Scientist: The target is a DUF3303 domain-containing protein from Actinomycetota: MSTSFVHHCPWTARGAGIRLPKVLMPLFVAQHRHPPESCSAFLSESELLSRVSATAAARHGIGIEAEALIEVEHRLLLVVEAAEQETVEGFLGFLRQSGELEVLPASTVEEAVERLHVLDESKERGDE

The starting design is a 64-residue minibinder: STYFEEMPREEGFRAYRALRARYGRRVEGLRLYLAGDKALLAADEEAARLVAEFFEEERRRRRQ

The predicted pose of the binder on its target:
């Protein structure tokens, strides 16, 4: 009994529509920490998770790649894709009411390795 | 979404490579994200168990 809906393809309703190029959006890592004294004081865990849900993020143009609530460290961690950092800051800014929020540009290791691999291939070809 | 660990970039790269080499496809749900001077090692449920086993073994080895 495992029924899950995959919400990763929002444009399949009428056969993808127009042939738009798929543009990879930048990644960001967002971390929120609150003091132990403020634990759960702002929002319940369920309200917090609802506000940072995939559905809520999608309404702001944000894709959630990974999410973790680390209760013992009073920390919320998100890896998201968005057009720009300001989009992420706007979506998560409410978290500053109860703690700190840090948003940093990020990349996957696959992107970093692929960039190096392309450079290595260009270097090999350039040794002609 | 069941495992997240923040560490220095170099440590993250070493762990990521070691886990991939040791477990292969069994850690296909393992991801490494680079942000600033840090790395974030993330894993799905299956990979997370292997990641935990890996780091437990590392701790035991260091006690010798």
């Amino acid at each position: 009994m495992s029924t899950s809906f995959v919400h990763h393809c929002p444009w399949t309703a009428r056969g993808a529509g127009i042939r738009l190029p798929k543009v990879l959006m930048p990644l960001f890592v967002a971390q929120h920490r609150h003091p132990p004294e403020s634990c759960s004081a702002f929002l319940s865990e369920s309200e917090l998770l609802s506000r940072v849900s995939a559905t809520a993020a999608a309404r702001h143009g944000i894709g959630i790649e990974a999410e973790a609530l680390i209760e013992v460290e009073h920390r919320l961690l998100l890896v998201v894709e968005a057009a720009e950092q300001e989009t992420v800051e706007g979506f998560l800014g409410f978290l500053r009411q109860s703690g700190e929020l840090e948003v940093l540009p990020a990349s996957t290791v696959e992107e970093a390795v692929e960039r190096l691999h392309v450079l290595d291939e260009s270097k090999e070809r350039g040794d002609e | 979404s069941t495992y997240f660990e923040e560490m220095p970039r170099e440590e993250g790269f070493r762990a990521y490579r070691a886990l991939r080499a040791r477990y292969g496809r069994r850690v296909e749900g393992l991801r490494l994200y680079l942000a600033g001077d840090k790395a974030l090692l993330a894993a799905d449920e299956e990979a997370a168990r292997l990641v935990a086993e890996f780091f437990e073994e590392e701790r035991r080895r260091r006690r010798q």

Where do they meet?

Colleague: On a patch of target strands that includes L27, V29, E65 to A68, R75, L77 and V79, and along the neighbouring stretch from L104 to A112, which runs through a loop into a helix. The binder uses its three strands and first helix. All structures and binding effects here are computed predictions, not experimental findings.

Scientist: Each step is compared with the reference, the best design so far. How does L32N affect recognition of the target?

Colleague: Predicted recognition suffers. L32, on the binder's second strand, makes a backbone hydrogen bond with target V109 and packs against it. With asparagine, no reliable pose emerges. The backbone could still bond in principle, so the polar side chain probably suits valine poorly.

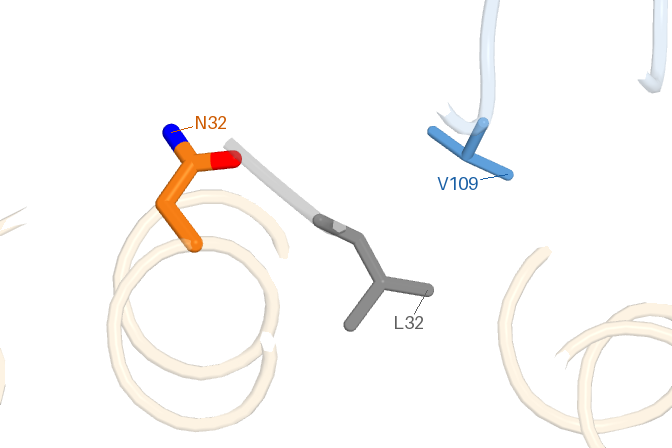
L32N beside target V109, with the old side chain gray, the new one orange and target residues blue. In every panel, a dashed line is a polar contact in that particular model; the text goes by what most predictions agree on, which may be fewer bonds.

Scientist: Is L32G harmful or helpful to the complex?

Colleague: Harmful, in the prediction, and again the placement is uncertain. Glycine removes the side chain and makes the strand more flexible. Both replacements suggest that target V109 needs a nonpolar partner here, so L32 stays.

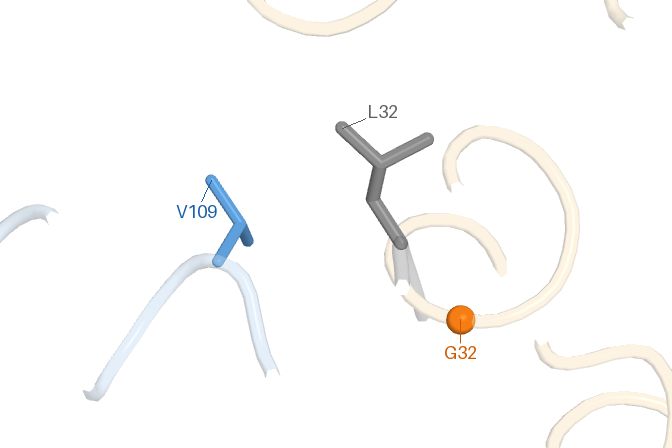
L32G beside target V109.

Scientist: Give me a call on Y16F: keep, cut or indifferent?

Colleague: Cut; predicted binding worsens. Y16, in the binder's first helix, lies against target V109 and hydrogen bonds to E110. Phenylalanine keeps the ring but lacks the hydroxyl, and gives no dependable pose. That points to the hydrogen bond as useful.

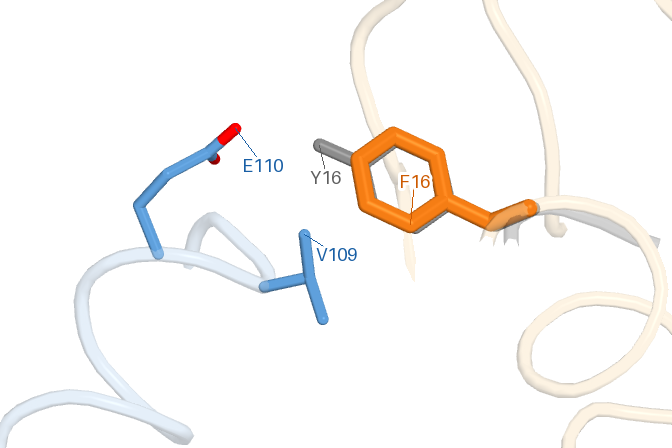
Y16F with target V109 and E110.

Scientist: Is the effect of E6Q on affinity positive, negative or null?

Colleague: Negative, as modelled. E6, on the binder's first strand, forms a salt bridge with target R75 and a hydrogen bond with Q31. Glutamine is similar in size but uncharged, and the variant cannot be placed with confidence. Losing the charge pair is the likely cause.

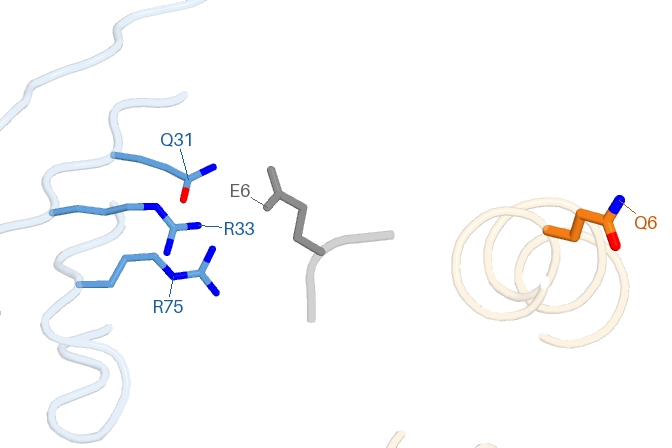
E6Q with target Q31, R33 and R75.

Scientist: Does the L40S variant lose or gain affinity relative to the reference?

Colleague: It is predicted to lose affinity. L40, on the binder's third strand, rests on target V29 and L77. Serine leaves the pose unresolved, presumably because it is too small and polar to cover those greasy side chains.

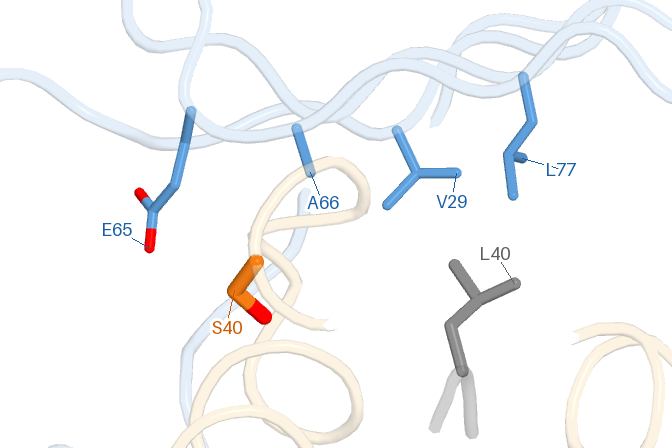
L40S with target V29, E65, A66 and L77.

Scientist: Does G36E retain, exceed or fall short of the reference's binding?

Colleague: It falls short in the prediction, with no clear binding arrangement. G36 sits in a binder loop and only grazes target P105, so lost contact explains little. The loop may need glycine's flexibility or small size.

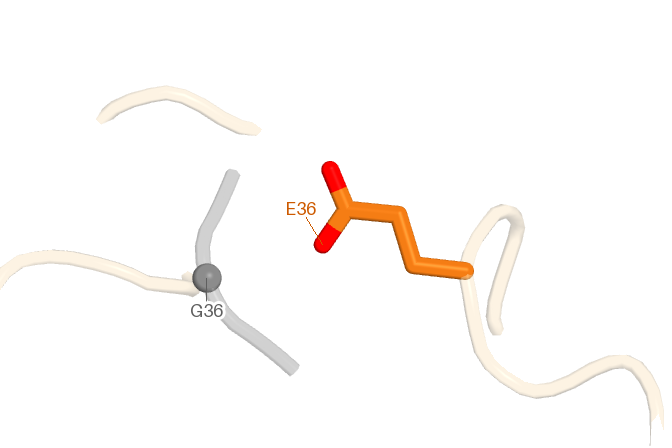
Close-up of G36E in the binder.

Scientist: What does F4L/A21R do to recognition?

Colleague: Predicted recognition improves, and this becomes the reference. On the binder's first strand, F4 packs against target A66, A68, L77 and V79. L4 stays nonpolar and contacts A66, E67, A68 and L77. Position 21, in the first helix, has no lasting target contact before or after. Leucine may fit the patch better, but the mutations come together, so neither can take the credit.

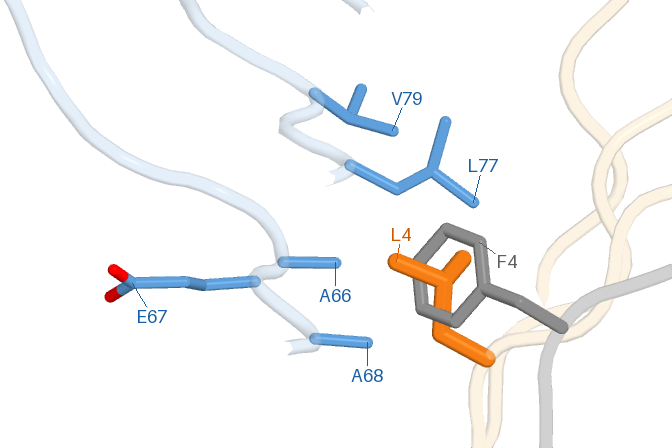
F4L with target A66, E67, A68, L77 and V79.

Scientist: Does Y33R harm or help the complex?

Colleague: It does major harm, by prediction. Y33, on the binder's second strand, packs against target L27, V79 and T108, and in the starting design also hydrogen bonds to E65. Arginine yields no trustworthy pose. A flexible, charged chain is probably a poor substitute for a ring on this largely nonpolar surface.

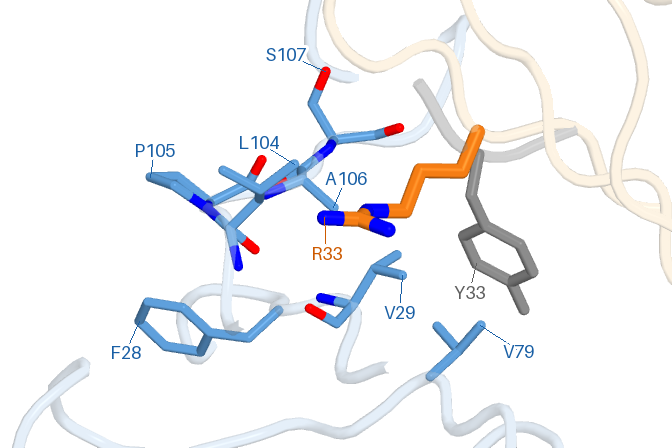
Y33R with nearby target residues, including V29, V79 and A106.

Scientist: Keep, cut or indifferent on R20M/L34S?

Colleague: Cut; modelled binding is far worse, and the pose is undetermined. Binder R20, in the first helix, has no stable target contact, while L34, on the second strand, hydrogen bonds to target S107 backbone to backbone. Serine might destabilise that strand, or losing arginine might affect the helix. This step cannot separate the two.

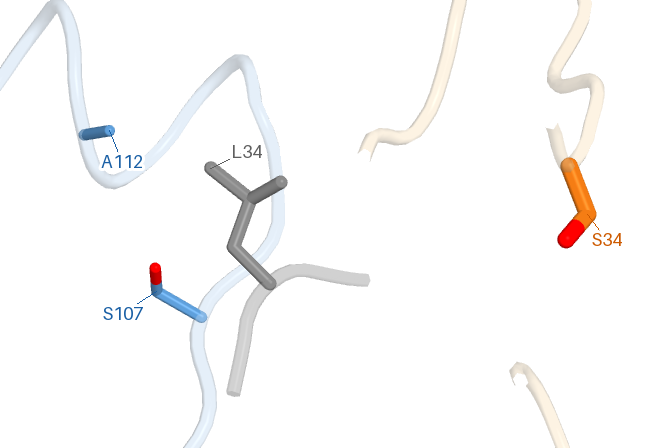
L34S with target S107 and A112.

Scientist: Is R17A/A35V positive, negative or null for affinity?

Colleague: The computed effect is negative. Position 17, in the binder's first helix, makes no steady target contact either way. On the second strand, A35 packs against target V29 and A106, whereas V35 keeps V29 but trades A106 for L104. The branched side chain may fit less well, though R17A could also be responsible.

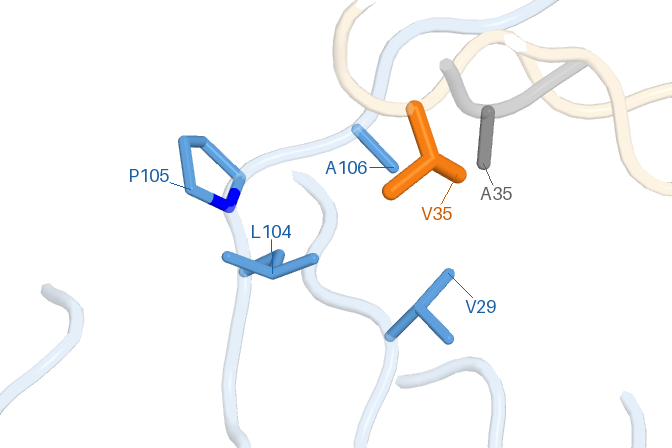
A35V with target V29, L104, P105 and A106.

Scientist: Does L40Y gain or lose affinity?

Colleague: It gains predicted affinity and is the new reference. Binder Y40 touches the same target residues as leucine, V29 and L77. The broad ring plausibly covers them more fully, the opposite of shrinking to serine.

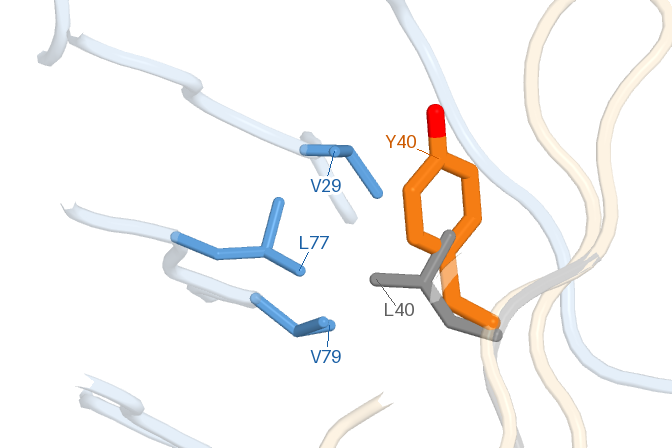
L40Y with target V29, L77 and V79.

Scientist: Does E6D match, exceed or fall short of that reference?

Colleague: It exceeds it in modelled binding, so D6 carries forward. The shorter binder side chain keeps the salt bridge to target R75 and gives up the hydrogen bond to Q31. Alongside E6Q, this suggests that the charge is what matters. Aspartate may hold it in place with less flexibility.

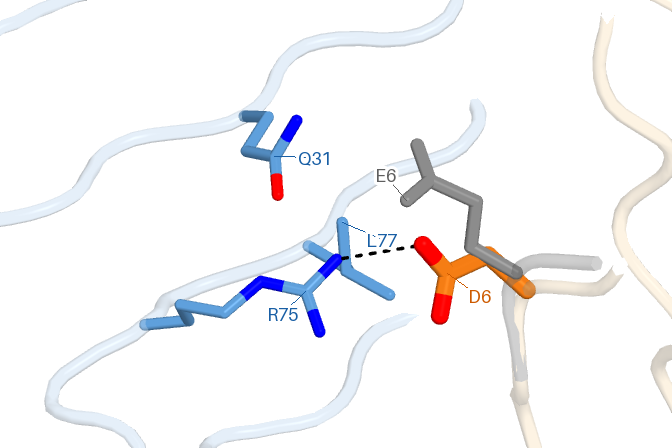
E6D with target Q31, R75 and L77.

Scientist: How does recognition respond to G36L?

Colleague: Predicted recognition suffers badly. Binder G36 now just brushes target L104, and leucine does pack against it. However, the binder shifts, and its A35 loses contact with target V29. As with glutamate, a side chain here seems to disturb the loop or its fit, outweighing the new contact.

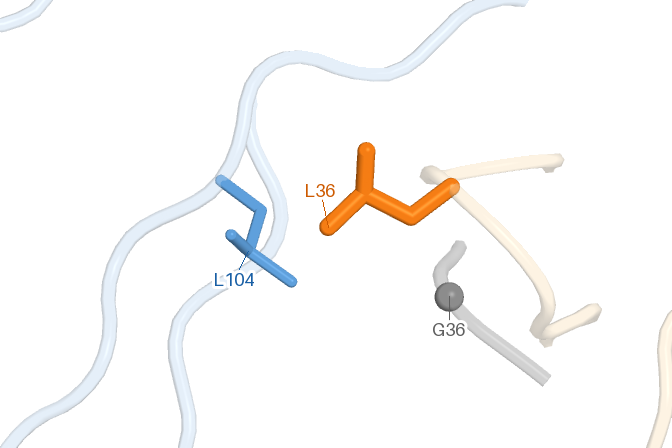
G36L beside target L104.

Scientist: Is F13L harmful or helpful?

Colleague: Neither; it is predicted to be roughly neutral, and the reference keeps F13. That ring, in the binder's first helix, packs against target V109, which leucine hardly reaches. Meanwhile binder D6 picks up contact with target L77. Either the changes offset each other or close packing at 13 matters little.

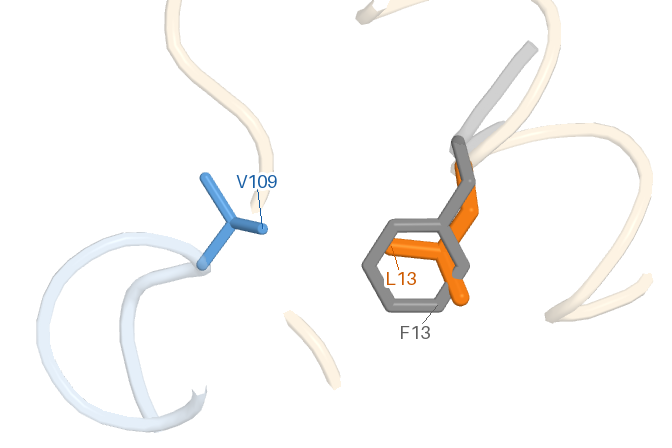
F13L beside target V109.

Scientist: What is your call on Y40I?

Colleague: Cut; computed binding worsens. Binder Y40 spans target V29 and L77, but isoleucine reaches only V29. The pose moves, and binder L4 loses the contact it has with target V79 in the reference. Being nonpolar seems insufficient here without the reach to cover both residues.

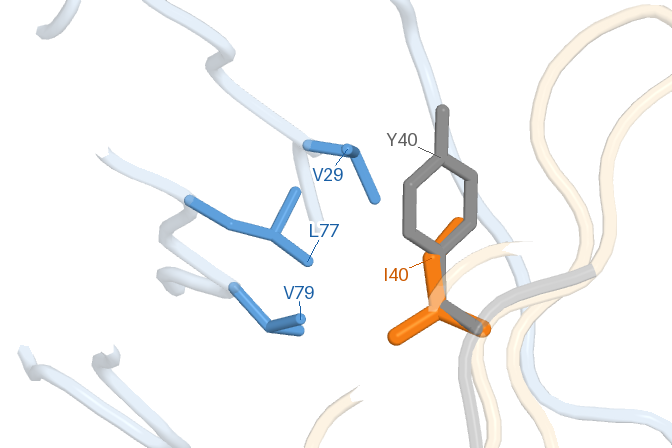
Y40I with target V29, L77 and V79.

Scientist: Which way does F13I/Y33Q move affinity?

Colleague: The predicted effect is strongly negative, with no convincing pose. The binder loses the ring against target V109 and the ring against L27, V79 and T108. Since F13L is tolerated and Y33R is not, I suspect Y33Q more, but neither mutation is tested alone.

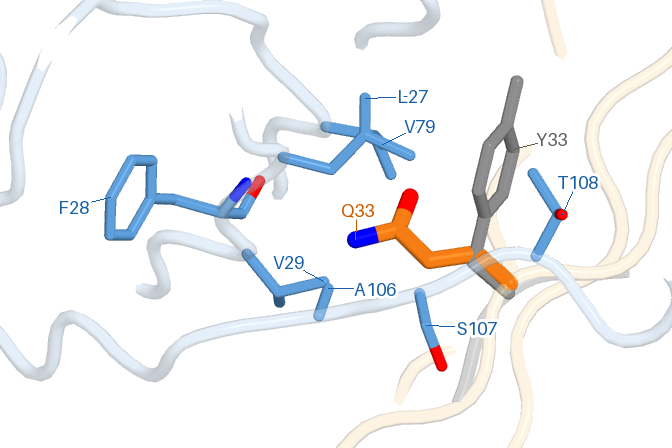
Y33Q with nearby target residues, including L27, V79 and T108.

Scientist: Does the F55V variant lose or gain affinity?

Colleague: It gains, according to the prediction, and takes over as the reference. Position 55 is in the binder's second helix, and neither residue has a persistent target contact. The contacts don't explain the gain; an effect on the binder's own packing is only a guess.

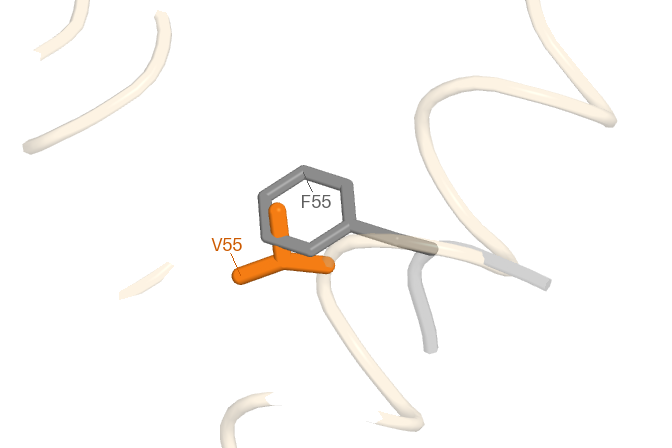
Close-up of F55V in the binder.

Scientist: Does Y40N retain, exceed or fall short of the reference's binding?

Colleague: It falls far short in the prediction, and no firm pose is found. Asparagine replaces the binder's ring over target V29 and L77 with a short polar group. Like serine, it probably covers them poorly.

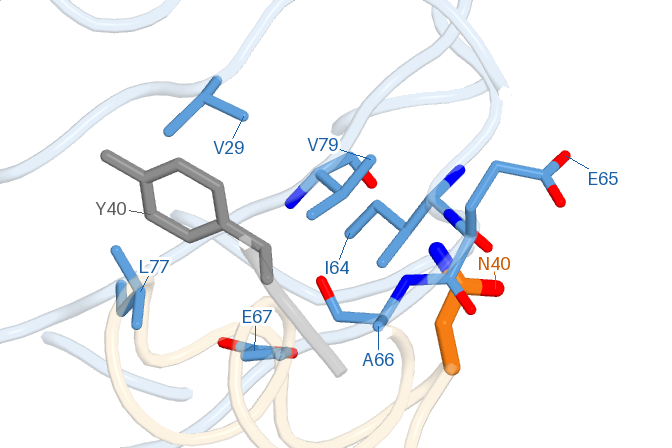
Y40N with nearby target residues, including V29, L77 and V79.

Scientist: Which design comes out best overall?

Colleague: The one carrying F4L/E6D/A21R/L40Y/F55V: STYLEDMPREEGFRAYRALRRRYGRRVEGLRLYLAGDKAYLAADEEAARLVAEFVEEERRRRRQ

Its predicted binding is far better than the starting design's, and its interface is modelled with confidence. Binder L4 contacts target A66, E67, A68, L77 and V79, and D6 touches L77 as well as pairing with R75. Binder R31 hydrogen bonds to the backbone of target E65, while Y33 no longer bonds to that residue.

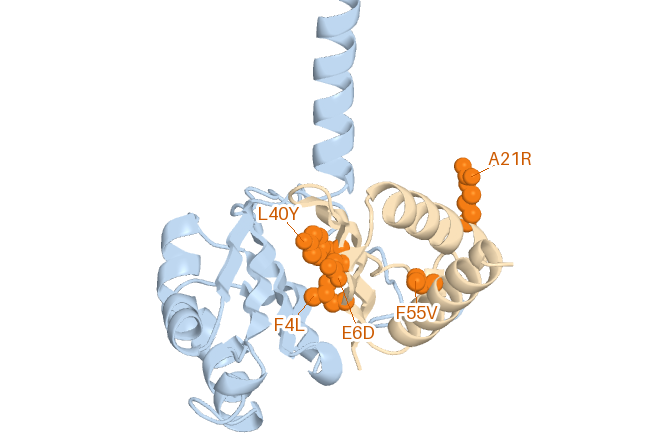
The whole final complex, with the target pale blue, the binder pale orange and side chains that differ from the start as orange spheres.

Scientist: So what does this target want from a binder?

Colleague: The predictions favor a strand that pairs with the backbone of target S107 and V109, through binder positions 34 and 32, surrounded by nonpolar packing. They favor leucine at binder 32 against target V109, tyrosine at 33 over L27, V79 and T108, and tyrosine at 40 across V29 and L77. Two polar contacts appear to matter: an acid at binder 6, preferably aspartate, for target R75, and the hydroxyl of binder Y16 for target E110.

Binder position 13 accepts phenylalanine or leucine. Leucine at 4, arginine at 21, alanine at 35 and leucine at 34 are supported only by paired mutations, and the benefit of valine at 55 is unexplained. The predictions argue against small or polar replacements at 32 and 40, losing the ring at 33, neutralising the charge at 6, and putting a bulky side chain in place of the loop glycine at 36.